A small helical protein faced an awkward chemical problem at this site: it had to settle on a surface that combined small nonpolar residues on a strand and loop, a proline and tryptophan on a short helix, and charged side chains nearby. The target was a cysteine proteinase inhibitor from Arachis, or possibly one domain of it.

Target sequence: MATLGGNRVVEGSQNSIEIQNLARFALEEHNKKSNSSLELVRVISAKEQVVAGSIYEITMVAKDGDEKKQVYEAKVLVKPWLNFKELQEFKLVTDDDNENDNAASVSRALI

Starting binder sequence: ESEEEEGIILSKEELIELLKEMINGAAEYARKTLKGEEPSEEDIRSVITVITQTIRIAKILIEKYLKSQ

All structures and binding effects described here were computed, and only experiments could confirm them.

In the starting model, the binder's first helix laid L18 against target A52, M22 against target W81 and Y29 against target N83. On its second helix, Q53, T54 and I57 covered the target's P80 and W81, while I60 and L61 rested on target V50. Binder R56 formed a salt bridge with target E48 and a hydrogen bond to target Y56, and binder K64 hydrogen bonded to the backbone of V50. Each round applied one or more swaps to the best design so far and was judged against it.

The opening round tried M22->F, and predicted affinity went down. The methionine, on the first helix, had rested against target W81, but the phenylalanine variant could not be placed on the target with confidence. Two aromatic rings can pair well, yet a rigid ring may have been harder to fit here than a flexible chain. M22 stayed.

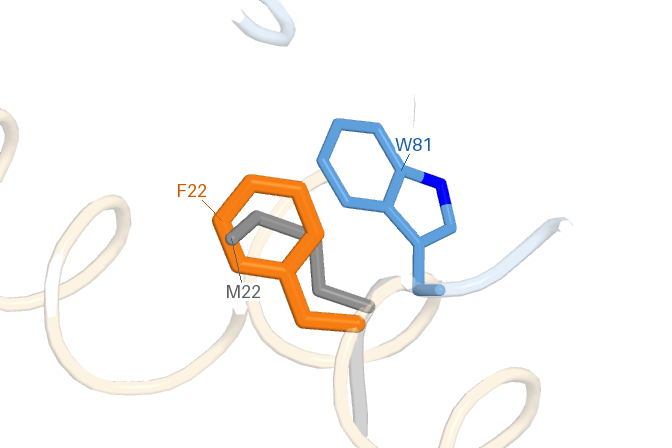
M22->F is shown beside target W81, with the old side chain in gray, the new one in orange and the target's residues in blue. Each close-up shows one of several predicted models, with close polar atoms joined by dashes; a bond that most other predictions lack is treated as absent in the text.

When K64->R was introduced on the second helix, binding was predicted to improve. Arginine kept the hydrogen bond that lysine had made to the backbone of target V50. Elsewhere, binder I8 came to lie against target V51 and binder I57 against target G53. The broad guanidinium group offers more ways to donate hydrogen bonds, and may have seated the binder more closely. This variant became the best design so far.

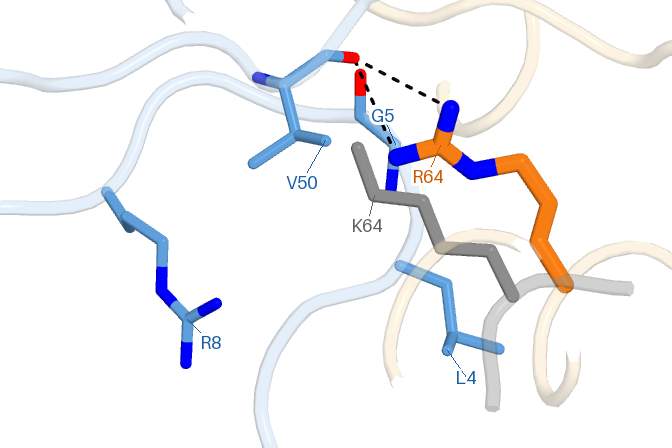
K64->R is shown with target L4, G5, R8 and V50.

In the next round, I57->W lowered predicted binding sharply. The isoleucine sat at the center of the second helix's contact face, touching target G53, P80 and W81. With tryptophan there, no reliable binding arrangement emerged. The likeliest reading is that a space bounded by those residues had no room for a large double ring, so I57 was retained.

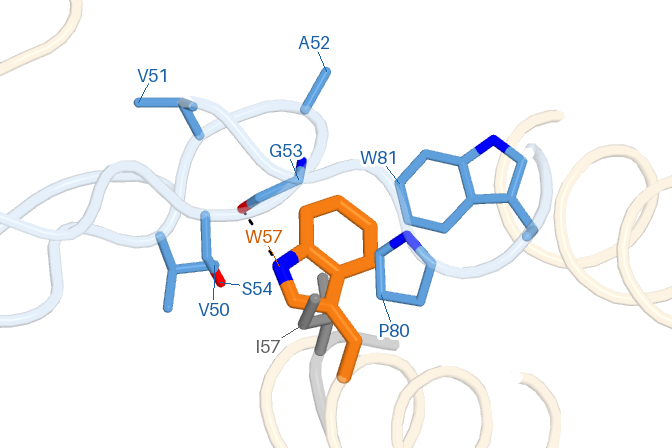
I57->W is shown with target V50 through S54, P80 and W81.

G7->L, in the binder's N-terminal loop, was likely a setback. Glycine had only grazed target G5, whereas leucine pressed against it, and the binder shifted on the target. The added contact may have cost more than it earned, either by displacing the binder or by removing glycine's backbone freedom. The swap was dropped.

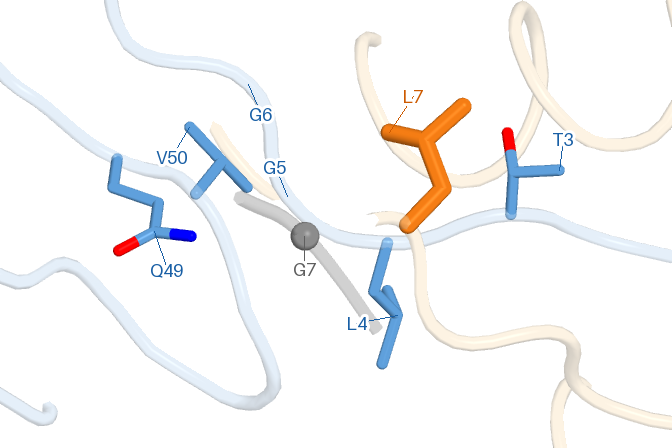
G7->L is shown with target T3 through G6, Q49 and V50.

All told, the E3->M + E63->W variant was predicted to bind about as well as the best design so far. Neither position 3 in the loop nor position 63 on the second helix held a lasting contact with the target, before or after, although the binder's placement changed. The new hydrophobic side chains apparently found nothing to bury themselves against, and neither was kept.

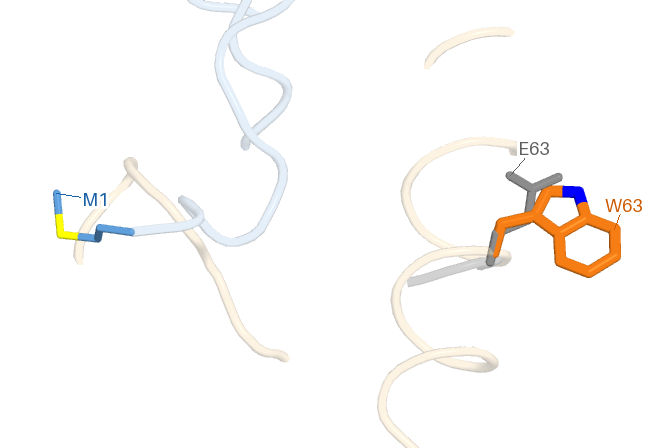
E63->W is shown with target M1.

For E3->Y, predicted affinity stayed flat. Like the glutamate it replaced, the tyrosine never settled on the target. This loop position seemed too far from the interface for its chemistry to matter much, and E3 remained.

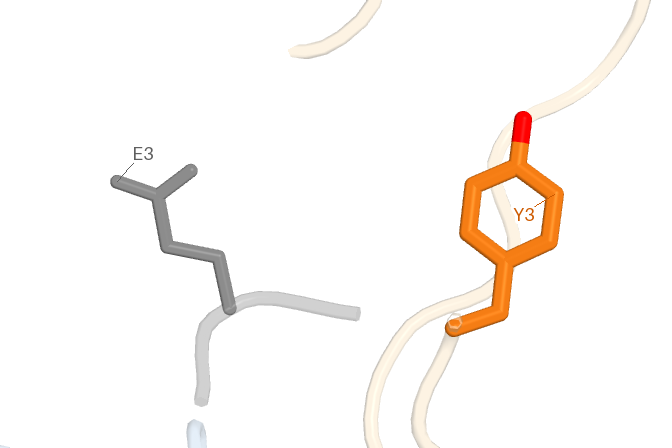
E3->Y is shown with the old binder laid onto the new pose and no target residue near enough to draw.

With E6->M introduced further along the loop, binding was expected to stay about the same. The glutamate had brushed target G5 and G6, and in the variant the backbone of residue 6 hydrogen bonded to the backbone of target G6. That bond did not involve the methionine side chain, and it brought no clear benefit. The swap was not adopted.

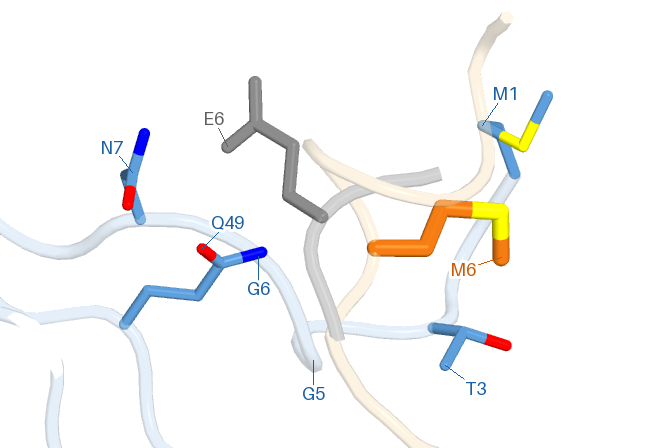
E6->M is shown with target M1, T3, G5, G6, N7 and Q49.

At the same position, E6->D kept predicted binding steady. Aspartate preserved the negative charge on a shorter side chain and made only glancing contact with target L4, G5 and G6, much like glutamate. The design was left as it was.

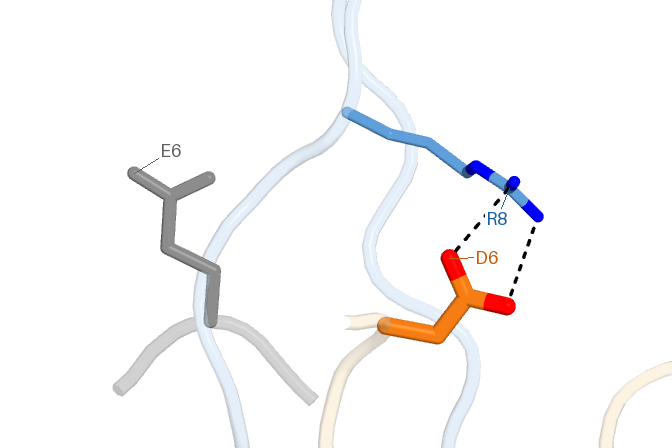
E6->D is shown with target R8, the old binder laid onto the new pose.

E6->P was likely a wash. In place of glutamate's light touch on target G5 and G6, the proline made a backbone hydrogen bond to target Q49. Flexible, acidic and rigid replacements had now all fared alike, suggesting that contacts from this loop position were too peripheral to count for much. E6 stayed.

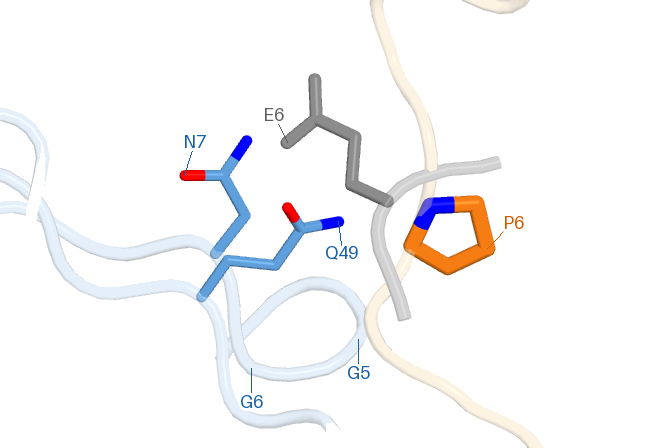
E6->P is shown with target G5, G6, N7 and Q49.

Taken together, L18->Y + E63->K gave a variant predicted to bind far more weakly. L18 on the first helix had lain against target A52, while E63 had no stable partner on the target, and the variant yielded no trustworthy complex. Crowding by the larger, more polar tyrosine was a plausible cause, but the charge reversal at position 63 could not be ruled out. Both swaps were discarded.

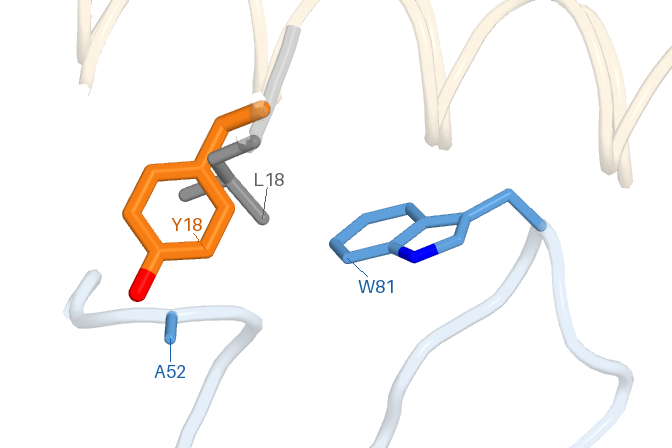
L18->Y is shown with target A52 and W81.

With E21->V, predicted affinity fell steeply. This first-helix glutamate had only skimmed target W81, yet the valine variant could not be docked with any certainty. So faint a contact did not explain so large a loss. Valine is a poorer helix former and lacks a polar tip, and either might have mattered. E21 was kept.

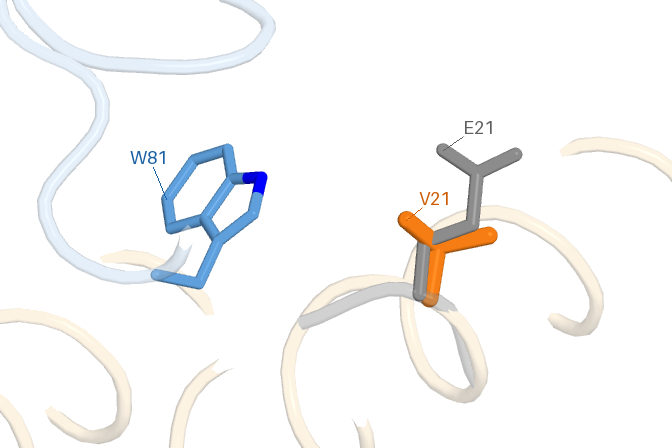
E21->V is shown with target W81.

When K67->Y was introduced near the end of the second helix, the model expected little change in binding. The lysine had made no persistent contact, and the tyrosine reached target L4. Touching the target's probably flexible N-terminal segment seemed to add little, and the swap was not carried forward.

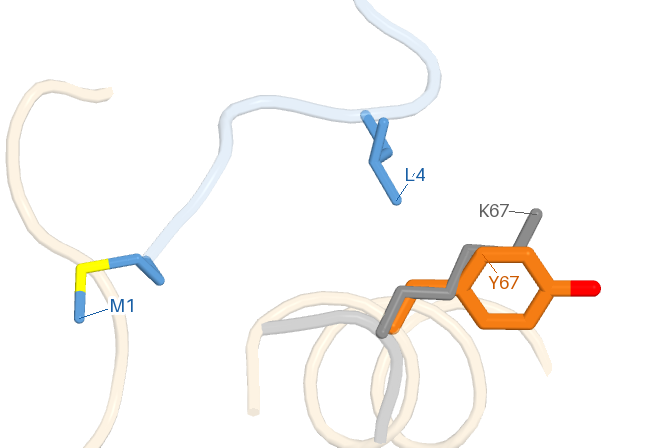
K67->Y is shown with target M1 and L4.

Next, E5->D + T54->D lowered predicted binding by a wide margin. E5 in the loop had no regular contact with the target, but T54 on the second helix had sat against target W81. The variant's position on the target was left unresolved. Burying a carboxylate against an indole ring would be costly, which made position 54 the likelier culprit, though neither swap was tested alone. Both were rejected.

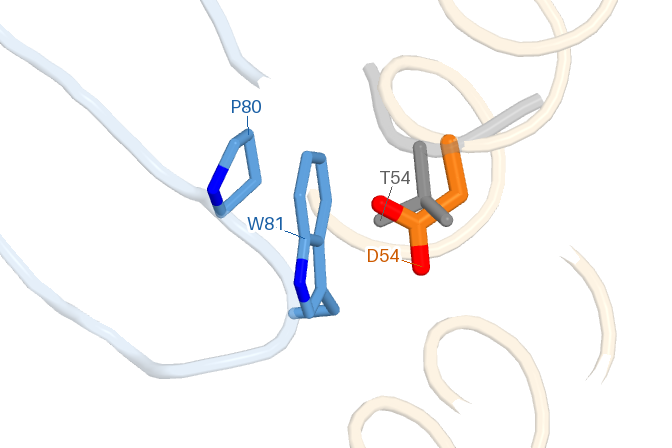
T54->D is shown with target P80 and W81, the variant laid onto the earlier design's pose.

L61->Q, on the second helix, was likely a large improvement. Leucine had simply leaned on target V50. Glutamine preserved that contact in this model and added a hydrogen bond to the backbone of target V51. On the first helix, binder L18 and E21 now both lay against target W81, and E21 also hydrogen bonded to it. The amide probably satisfied a backbone group that leucine could only cover, which may have helped both helices settle. This became the best design so far.

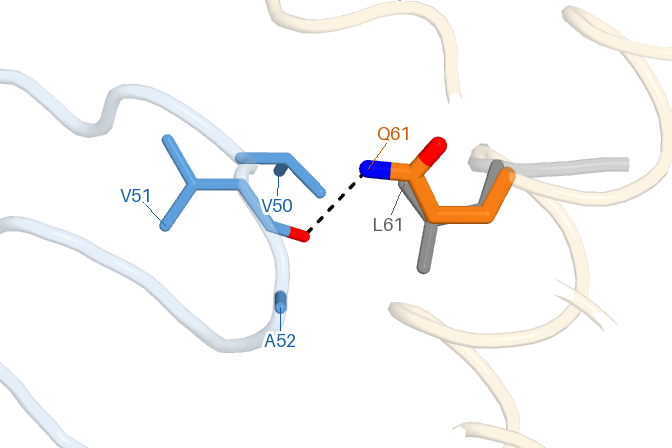
L61->Q is shown with target V50, V51 and A52.

Overall, the S2->N + K67->A variant was predicted to bind more strongly. Neither position 2 in the loop nor position 67 on the second helix engaged the target consistently, before or after, so the contacts did not explain the gain. Alanine may have steadied the helix end, but the two effects could not be separated. Both swaps were carried into the new best design so far.

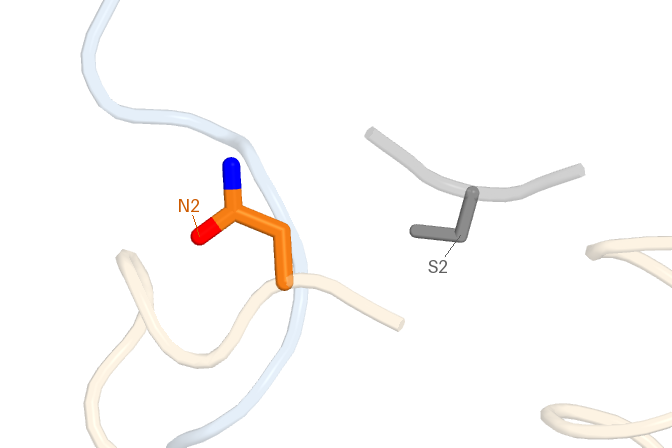
S2->N is shown with the old binder laid onto the new pose and no target residue close enough to draw.

For E21->Y + R56->W, predicted affinity dropped heavily. Binder E21 had been touching and hydrogen bonding to target W81. Binder R56 had formed a salt bridge with target E48, despite lying near the like charge of target R8. The variant produced no credible complex. Losing these polar interactions while adding bulky rings could account for that, though the blame could not be divided. Neither swap was kept.

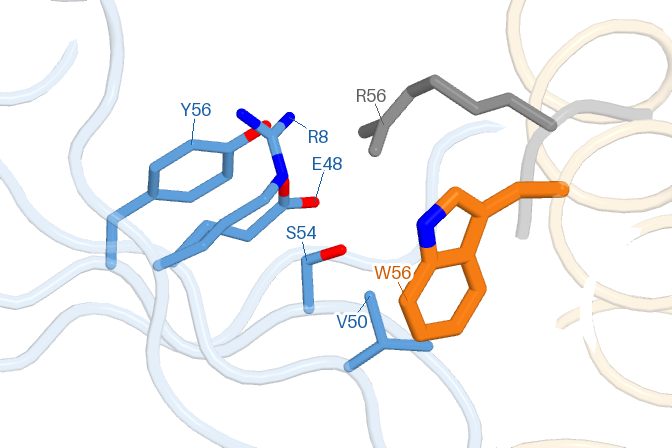
R56->W is shown with target R8, E48, V50, S54 and Y56, the variant laid onto the earlier design's pose.

The best design overall carried S2->N + L61->Q + K64->R + K67->A. It was predicted to bind far better than the starting design, with a confidently modelled interface.

Final binder sequence: ENEEEEGIILSKEELIELLKEMINGAAEYARKTLKGEEPSEEDIRSVITVITQTIRIAKIQIERYLASQ

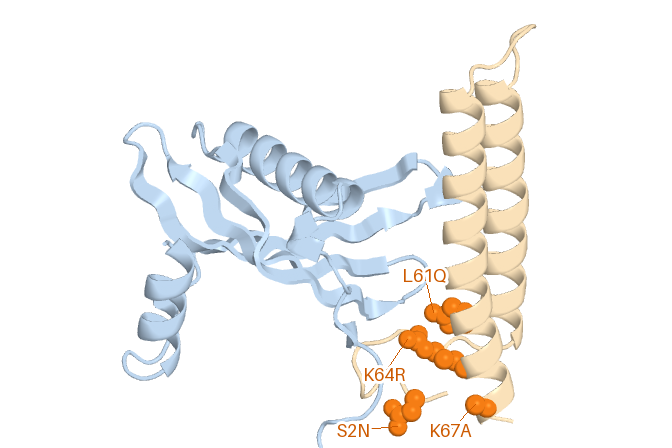
The whole final complex is shown with the target in pale blue, the binder in pale orange and the side chains that differ from the start as orange spheres.

For this target, the predictions favored a close-fitting, largely nonpolar center with well-placed polar groups around it. Binder L18, M22, Q53, T54 and I57 covered the target's A52, G53, P80 and W81, while I60 covered V50, all with nonaromatic, uncharged side chains. The backbone of target V50 and V51 was best served by hydrogen-bonding partners, arginine at binder position 64 and glutamine at 61. The predictions also favored keeping glutamate at 21 beside target W81 and arginine at 56 opposite target E48.

They argued against aromatic rings at binder positions 22 and 57, valine at 21 and leucine at 7. Rings at 18, 21 and 56 and an acid at 54 were also suspect, though each was tried only alongside another swap. New contacts with the target's N-terminal segment brought no predicted gain, while the largest came from pairing a binder side chain with the target's backbone beside the existing nonpolar contacts.